Side Chains at the Interface of a Minibinder and UPF0122 Protein I4Q36_01460

The target is UPF0122 protein I4Q36_01460, from Bacilli: MTVSSFVRMNQLFGFYQSLLTLRQQEMLSLYYEEDYSLAEISEHYQISRQAVHDTIKRSEKALEQYEENLHLLERRLQREQWLDALEEQIDNKAAILAIVQQLRDYDE

The starting design is a minibinder of 77 residues: MSEEARELYERFRGDRRFRFFLSLAIRYARKERRRPRSREEALRLIYKFYEVLAEFGLSEEMADVIREIFVYELLGE

The two are predicted to dock like this:
Amino acid sequence: MTVSSFVRMNQLFGFYQSLLTLRQQEMLSLYYEEDYSLAEISEHYQISRQAVHDTIKRSEKALEQYEENLHLLERRLQREQWLDALEEQIDNKAAILAIVQQLRDYDE
Amino acid sequence: MSEEARELYERFRGDRRFRFFLSLAIRYARKERRRPRSREEALRLIYKFYEVLAEFGLSEEMADVIREIFVYELLGE
Repeated sequence: MTVSSFVRMNQLFGFYQSLLTLRQQEMLSLYYEEDYSLAEISEHYQISRQAVHDTIKRSEKALEQYEENLHLLERRLQREQWLDALEEQIDNKAAILAIVQQLRDYDE
Repeated sequence: MSEEARELYERFRGDRRFRFFLSLAIRYARKERRRPRSREEALRLIYKFYEVLAEFGLSEEMADVIREIFVYELLGE
């Protein structure tokens, strides 16, 4: 597992975990948050390691599909960029008002 | 951990991005197969996170403090 995919999955899990089944939520939490191996998860649920791997992959795909349709991570990143710009321009009223207008228009 | 890093930590600890990525880097490294056993290994590992941190808008200053805390938490230095 690469660092990039680890970070992304943790971000998506934070947004969308309540949209997964309880089994999926528990399994992803064991895998990403509790540092369980596939073998340890397999023993915990008494299913094959391949079944654990497949469930994790389906759950990751579901998280990506939720982001593809809802864009919560993308929207957070854009909002954070605008907030950073506001802090940078704190002494420039015209720049502040322009950014505020961008924020107000974003959800329309 | 240096006194400068402690002051910067206190400044940044209220920032959601800082807290998220700091805890994430430590969790990633605490898995037995990835746990660094030397400063060089810890630095190589945290540098992989720098590429991701830049994509999410963290400043170099935040990244440097994350690096110092990361090394301290994993190696006791």

All structures and binding outcomes described here come from computational prediction, and none has been measured.

The site is mostly helical. The target offers a hydrophobic patch of Val3, Phe6 and Val7, followed by polar Asn10 and Gln11, along with acidic groups at Asp35, Glu80 and Asp84. The binder meets this surface with its second helix, which contributes residues from Arg16 to Lys31, and its third, which contributes Lys48, Phe49, Val52 and Phe56. Each step mutates the running best, initially the starting binder, and is compared with it.

Step 1 is Glu32His, and predicted binding is weaker. Binder Glu32, on the second helix, has no persistent contact with the target, and the variant cannot be placed with confidence, so the contacts do not explain the loss. The mutation is dropped.

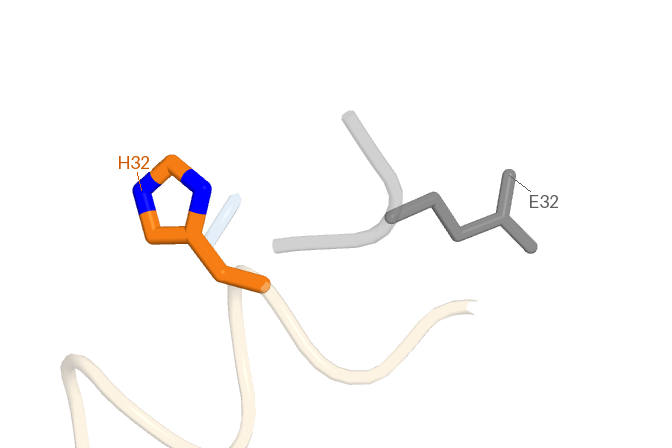
Glu32His is overlaid on the earlier pose, with no target residue near enough to draw; close-ups show old side chains in gray, new ones in orange and target residues in blue. These views use one predicted model apiece and draw its polar contacts as dashes; the discussion ignores those that don't recur across predictions.

In step 2, Phe49Tyr makes predicted binding much weaker. Binder Phe49 rests against target Val3 and Val7. Tyrosine adds only a hydroxyl, but burying that group between valines would plausibly strip it of water without supplying a hydrogen-bond partner. With no reliable pose for the variant, this remains an inference. Phe49 stays.

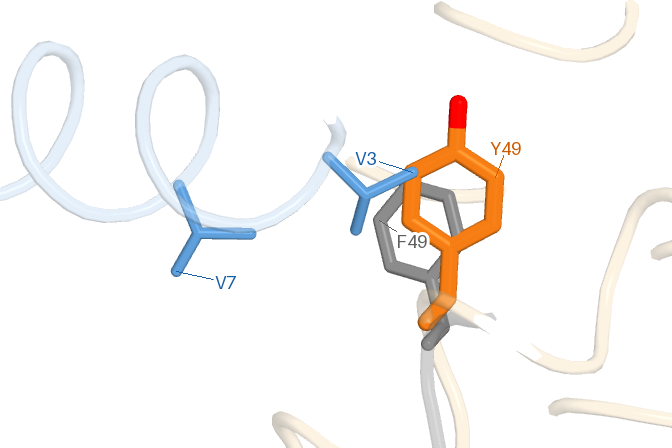
Phe49Tyr is overlaid on the earlier pose beside target Val3 and Val7.

Step 3 combines Phe21His + Arg27Glu + Glu32Ser, and predicted binding is far weaker. In the running best, Phe21 touches target Val7, while Arg27 hydrogen-bonds to target Asn10 and the backbone of Tyr32. Histidine is a more polar neighbor for valine, and glutamate cannot donate hydrogen bonds as arginine does. Either could matter, but the variant's placement is uncertain and the effects cannot be separated. All three are discarded.

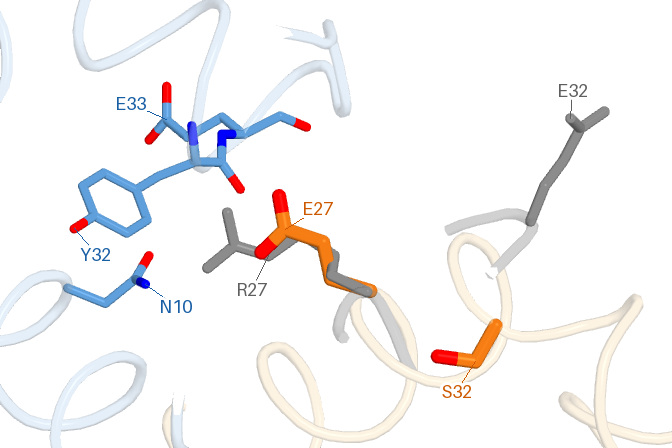
Arg27Glu and Glu32Ser are overlaid on the earlier pose near target Asn10, Tyr32 and Glu33.

Step 4, Arg16Glu, gives weaker predicted binding. Binder Arg16 forms a salt bridge with target Glu80 while lying against the like-charged target Arg76. Reversing the charge might suit Arg76, but it probably introduces repulsion from Glu80. No trustworthy pose is available to check this, and Arg16 is retained.

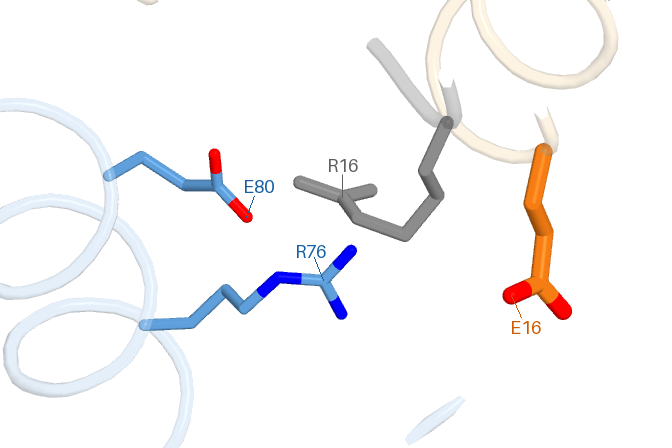
Arg16Glu is shown with target Arg76 and Glu80.

With Phe20Ile in step 5, predicted binding becomes much weaker. The binder's Phe20 ring lies against target Asn10 and Gln11. Isoleucine is also hydrophobic, but its branched shape may cover these side chains less well than a flat ring does. Its own contacts are unresolved, and the ring is kept.

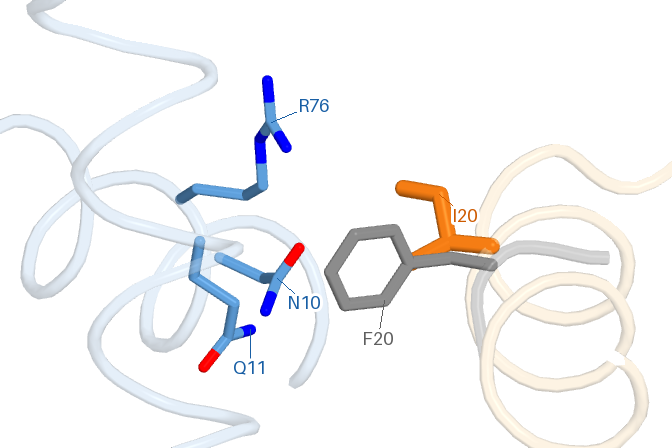
Phe20Ile is overlaid on the earlier pose with target Asn10, Gln11 and Arg76.

Step 6 makes Val52Gln, and binding is predicted to be weaker. Binder Val52 sits against target Ser4 and Val7. A longer side chain ending in an amide may fit poorly where a compact nonpolar one lay, although the variant has no dependable pose to confirm it. Valine remains.

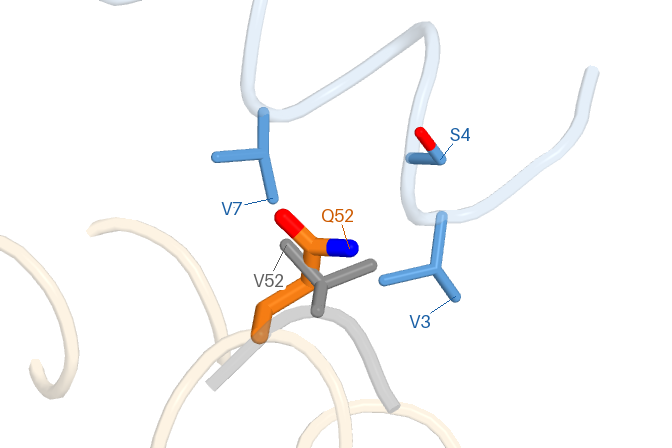
Val52Gln appears with target Val3, Ser4 and Val7.

Step 7, Arg17Tyr + Phe21Ile + Val52Ile, leaves predicted binding far weaker. Binder Arg17 touches target Glu80 and pairs with Asp84, while binder Phe21 and Val52 both meet target Val7. Tyrosine removes the charge needed for that salt bridge, and the isoleucines may disturb the fit around Val7. The complex is too uncertain to single out a cause, and the starting design is still the running best.

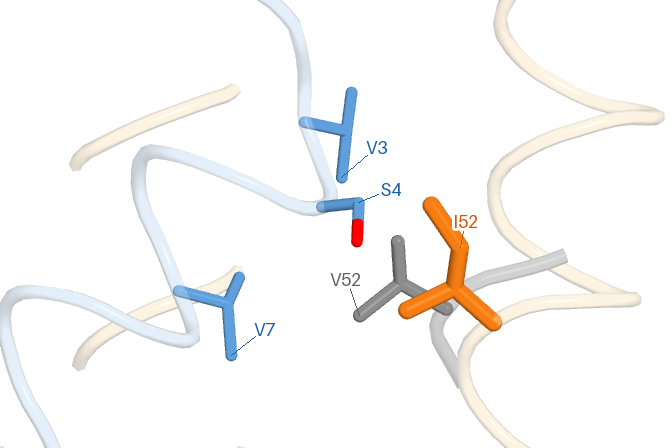
Val52Ile is drawn beside target Val3, Ser4 and Val7.

In step 8, Tyr28Leu weakens predicted binding. Binder Tyr28 hydrogen-bonds to the backbone of target Met1 and contacts Val3 and Phe6. Leucine has neither the hydroxyl nor the reach of the ring, so it probably gives up both polar and nonpolar contact, though its position is unclear. It is not carried forward.

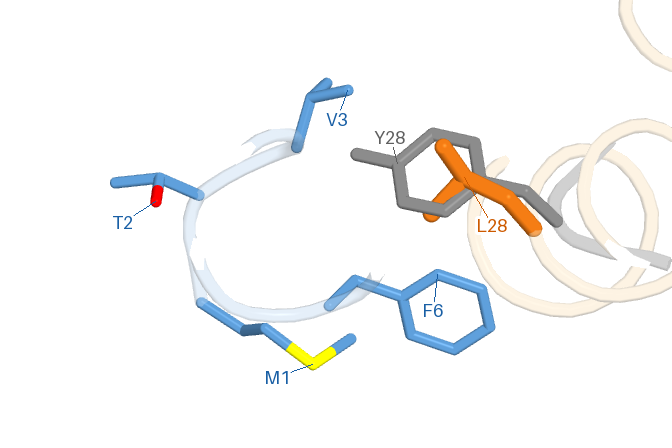
Tyr28Leu is shown with target Met1, Thr2, Val3 and Phe6.

Step 9 is Phe56Asn, and predicted binding is stronger. Binder Phe56 lay against target Gln11 and Leu77, whereas Asn56 hydrogen-bonds to Gln11. An amide can both donate and accept hydrogen bonds, which may make it the better partner for glutamine here. Elsewhere, binder Lys31 gains contact with target Tyr31, binder Val52 reaches target Val3, and binder Arg34 bonds to the backbone of target Asp35. The salt bridge from binder Arg16 to target Glu80 disappears, suggesting that it is dispensable. This variant becomes the running best.

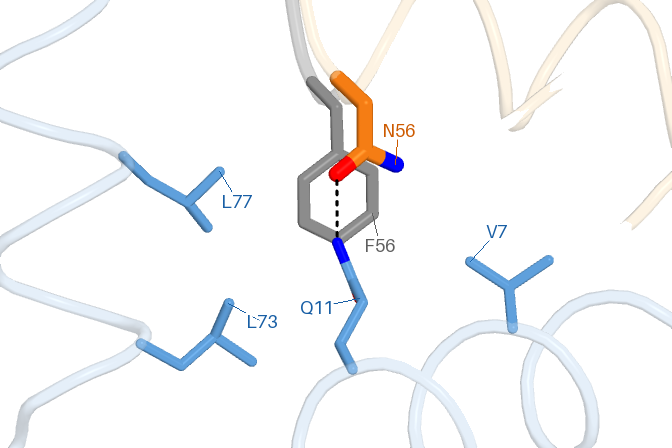
Phe56Asn appears among target Val7, Gln11, Leu73 and Leu77.

Step 10 tries Arg17Lys + Tyr28Phe + Phe49Asn, with much weaker predicted binding. Lysine keeps the charge that pairs with target Asp84 but shortens its reach. Phenylalanine lacks the hydroxyl for bonding to target Met1, and asparagine puts a polar group where Phe49 touched target Val3. That last change echoes step 2, but the variant lacks a credible pose and any of the three could contribute. None is kept.

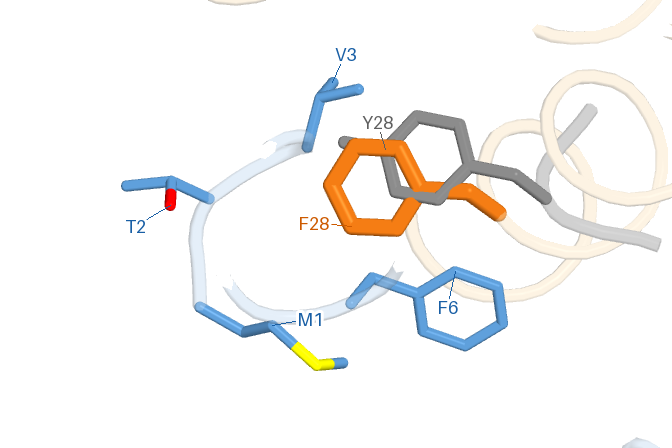
Tyr28Phe is drawn with target Met1, Thr2, Val3 and Phe6.

In step 11, Lys31Arg strengthens predicted binding. Like the lysine before it, binder Arg31 forms a salt bridge with target Asp35 and a hydrogen bond to the backbone of target Tyr31. Packing against Tyr31 is lost, as is the bond from binder Arg34 to the Asp35 backbone. Arginine's broad guanidinium group may serve both partners with better geometry, but the contacts alone do not explain the gain. Arg31 joins Asn56 in the running best.

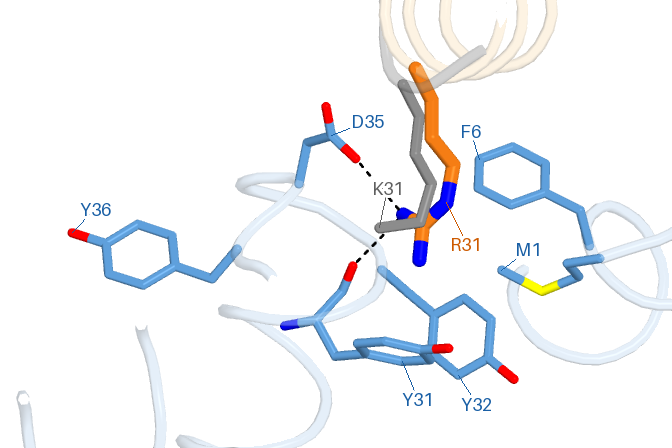
Lys31Arg is shown with target residues including Phe6, Tyr31, Tyr32 and Asp35.

Step 12, Arg34Lys, leaves predicted binding about the same. Either residue at this position on the binder's second helix makes a salt bridge with target Asp35, so the shape of the charged group seems to matter little. The running best keeps Arg34.

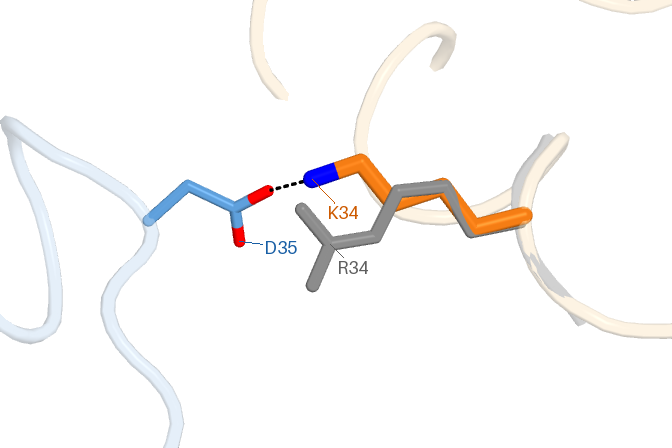
Arg34Lys appears beside target Asp35.

Step 13 brings Tyr47Asp + Val52Ala + Asn56Gln, and predicted binding is far weaker. Binder Val52 covered target Val3 and Val7, whereas alanine only grazes Val7. Gln56 preserves the hydrogen bond to target Gln11, and binder position 47 makes no lasting target contact in either form. New contacts from binder Phe49 to target Phe6 and from binder Leu53 to target Val7 do not compensate. Lost packing at position 52 is a plausible cause, though Asp47 could also destabilize the third helix. The set is dropped.

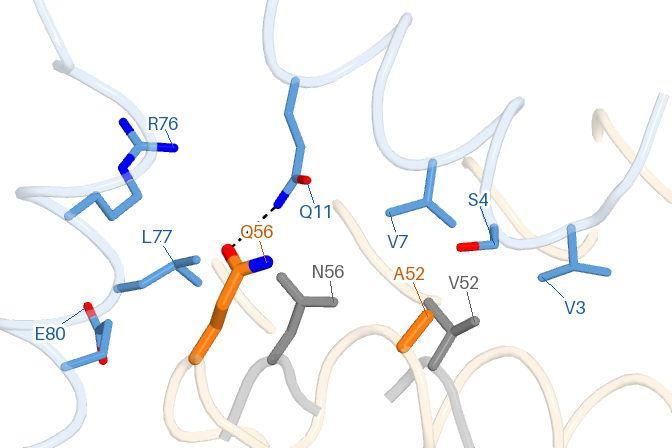
Asn56Gln and Val52Ala are shown with target residues including Val3, Ser4, Val7 and Gln11.

Step 14 brings Arg34Lys + Phe49Met + Val71Arg, and predicted binding is stronger. Lys34 keeps the salt bridge to target Asp35, and Met49 touches target Val3 but no longer Val7. Position 71, on the binder's fourth helix, has no regular target contact before or after. Binder Phe21 gains contact with target Val7 and Gln11, and binder Val52 with target Ser4, while binder Arg27 loses contact with target Glu33. Flexible, nonpolar methionine may let its neighbors settle more closely. Arg34Lys was neutral alone, but the contributions of the other two cannot be told apart. All three are carried forward.

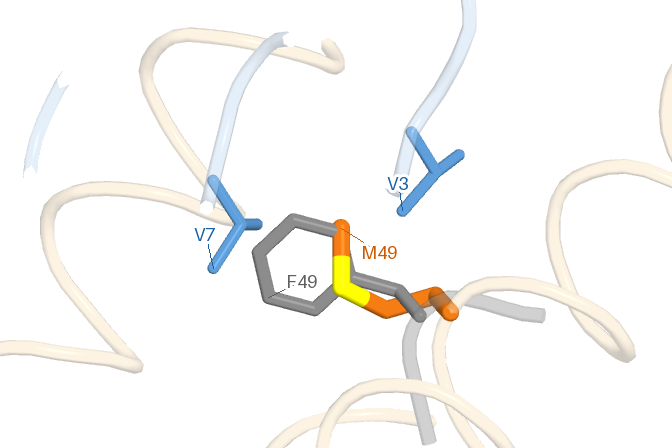
Phe49Met is drawn beside target Val3 and Val7.

With Lys48Glu in step 15, predicted binding is essentially unchanged. Both side chains lie against target Val3, and glutamate adds hydrogen bonds to the backbone of target Val3 and Ser4. The cost of drawing a carboxylate out of water may cancel what those bonds provide. Lys48 stays.

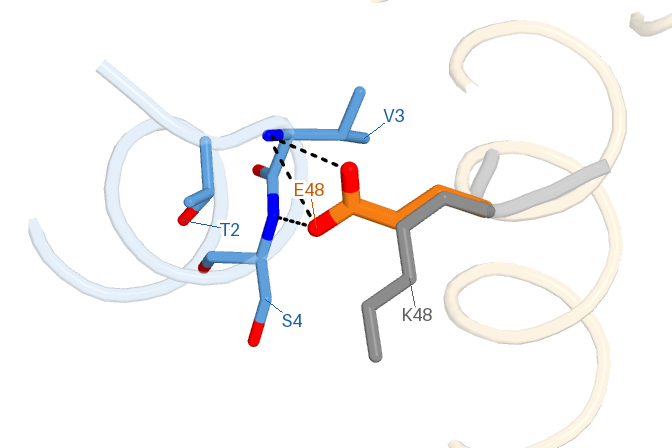
Lys48Glu appears with target Thr2, Val3 and Ser4.

Step 16, Arg27Lys, makes little difference to predicted binding. The hydrogen bonds to target Asn10 and the Tyr32 backbone disappear, while binder Lys27 and Arg31 both come to rest against target Phe6. The new packing may offset the lost bonds, with the positive charge preserved. Arg27 is retained.

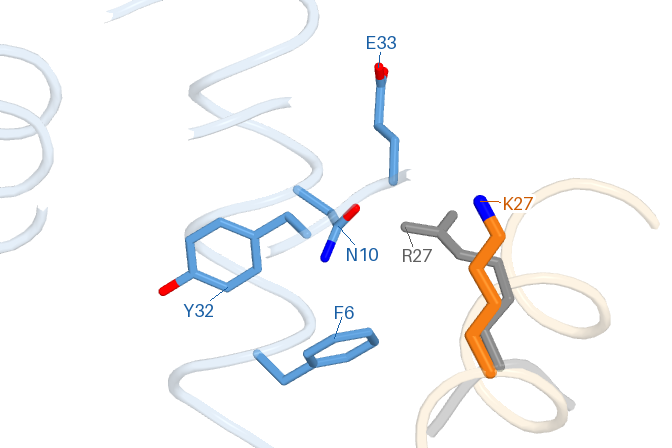
Arg27Lys is shown with target Phe6, Asn10, Tyr32 and Glu33.

The best design overall comes from step 14. It carries Lys31Arg + Arg34Lys + Phe49Met + Phe56Asn + Val71Arg, its interface is modelled with confidence, and its predicted binding is much stronger than that of the start.

Its sequence is: MSEEARELYERFRGDRRFRFFLSLAIRYARRERKRPRSREEALRLIYKMYEVLAENGLSEEMADVIREIFRYELLGE

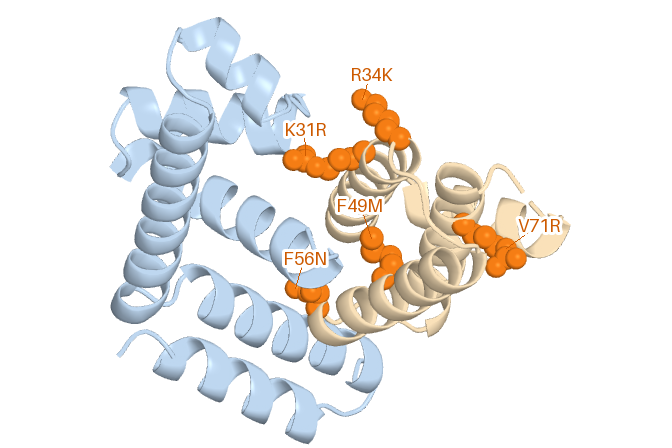
The whole final complex shows the target in pale blue and the binder in pale orange, with side chains that differ from the start as orange spheres.

Against this target, the predictions favor a well-fitted nonpolar cover for Val3, Phe6 and Val7. The binder supplies it through Phe21, Leu24, Tyr28, Met49 and Val52, although Leu24 was never varied. Tyrosine at 28 also bonds to the target's N-terminal backbone, position 49 appears to want a nonpolar side chain, and valine is the preferred residue among those tried at 52. Around target Gln11, the favored pairing is an aromatic ring at binder position 20 and a small hydrogen-bonding amide at 56.

Around that core, the predictions favor positive binder residues facing the target's acids: Arg17 toward Glu80 and Asp84, and arginine at 31 with either lysine or arginine at 34 toward Asp35. Binder position 27 accepts either of those basic residues, and 48 tolerates either charge. The changes to avoid, as modelled, are polar groups at 49 or 52, aliphatic replacements for the rings at 20 and 28, glutamate at 16 and, for reasons the contacts leave open, histidine at 32.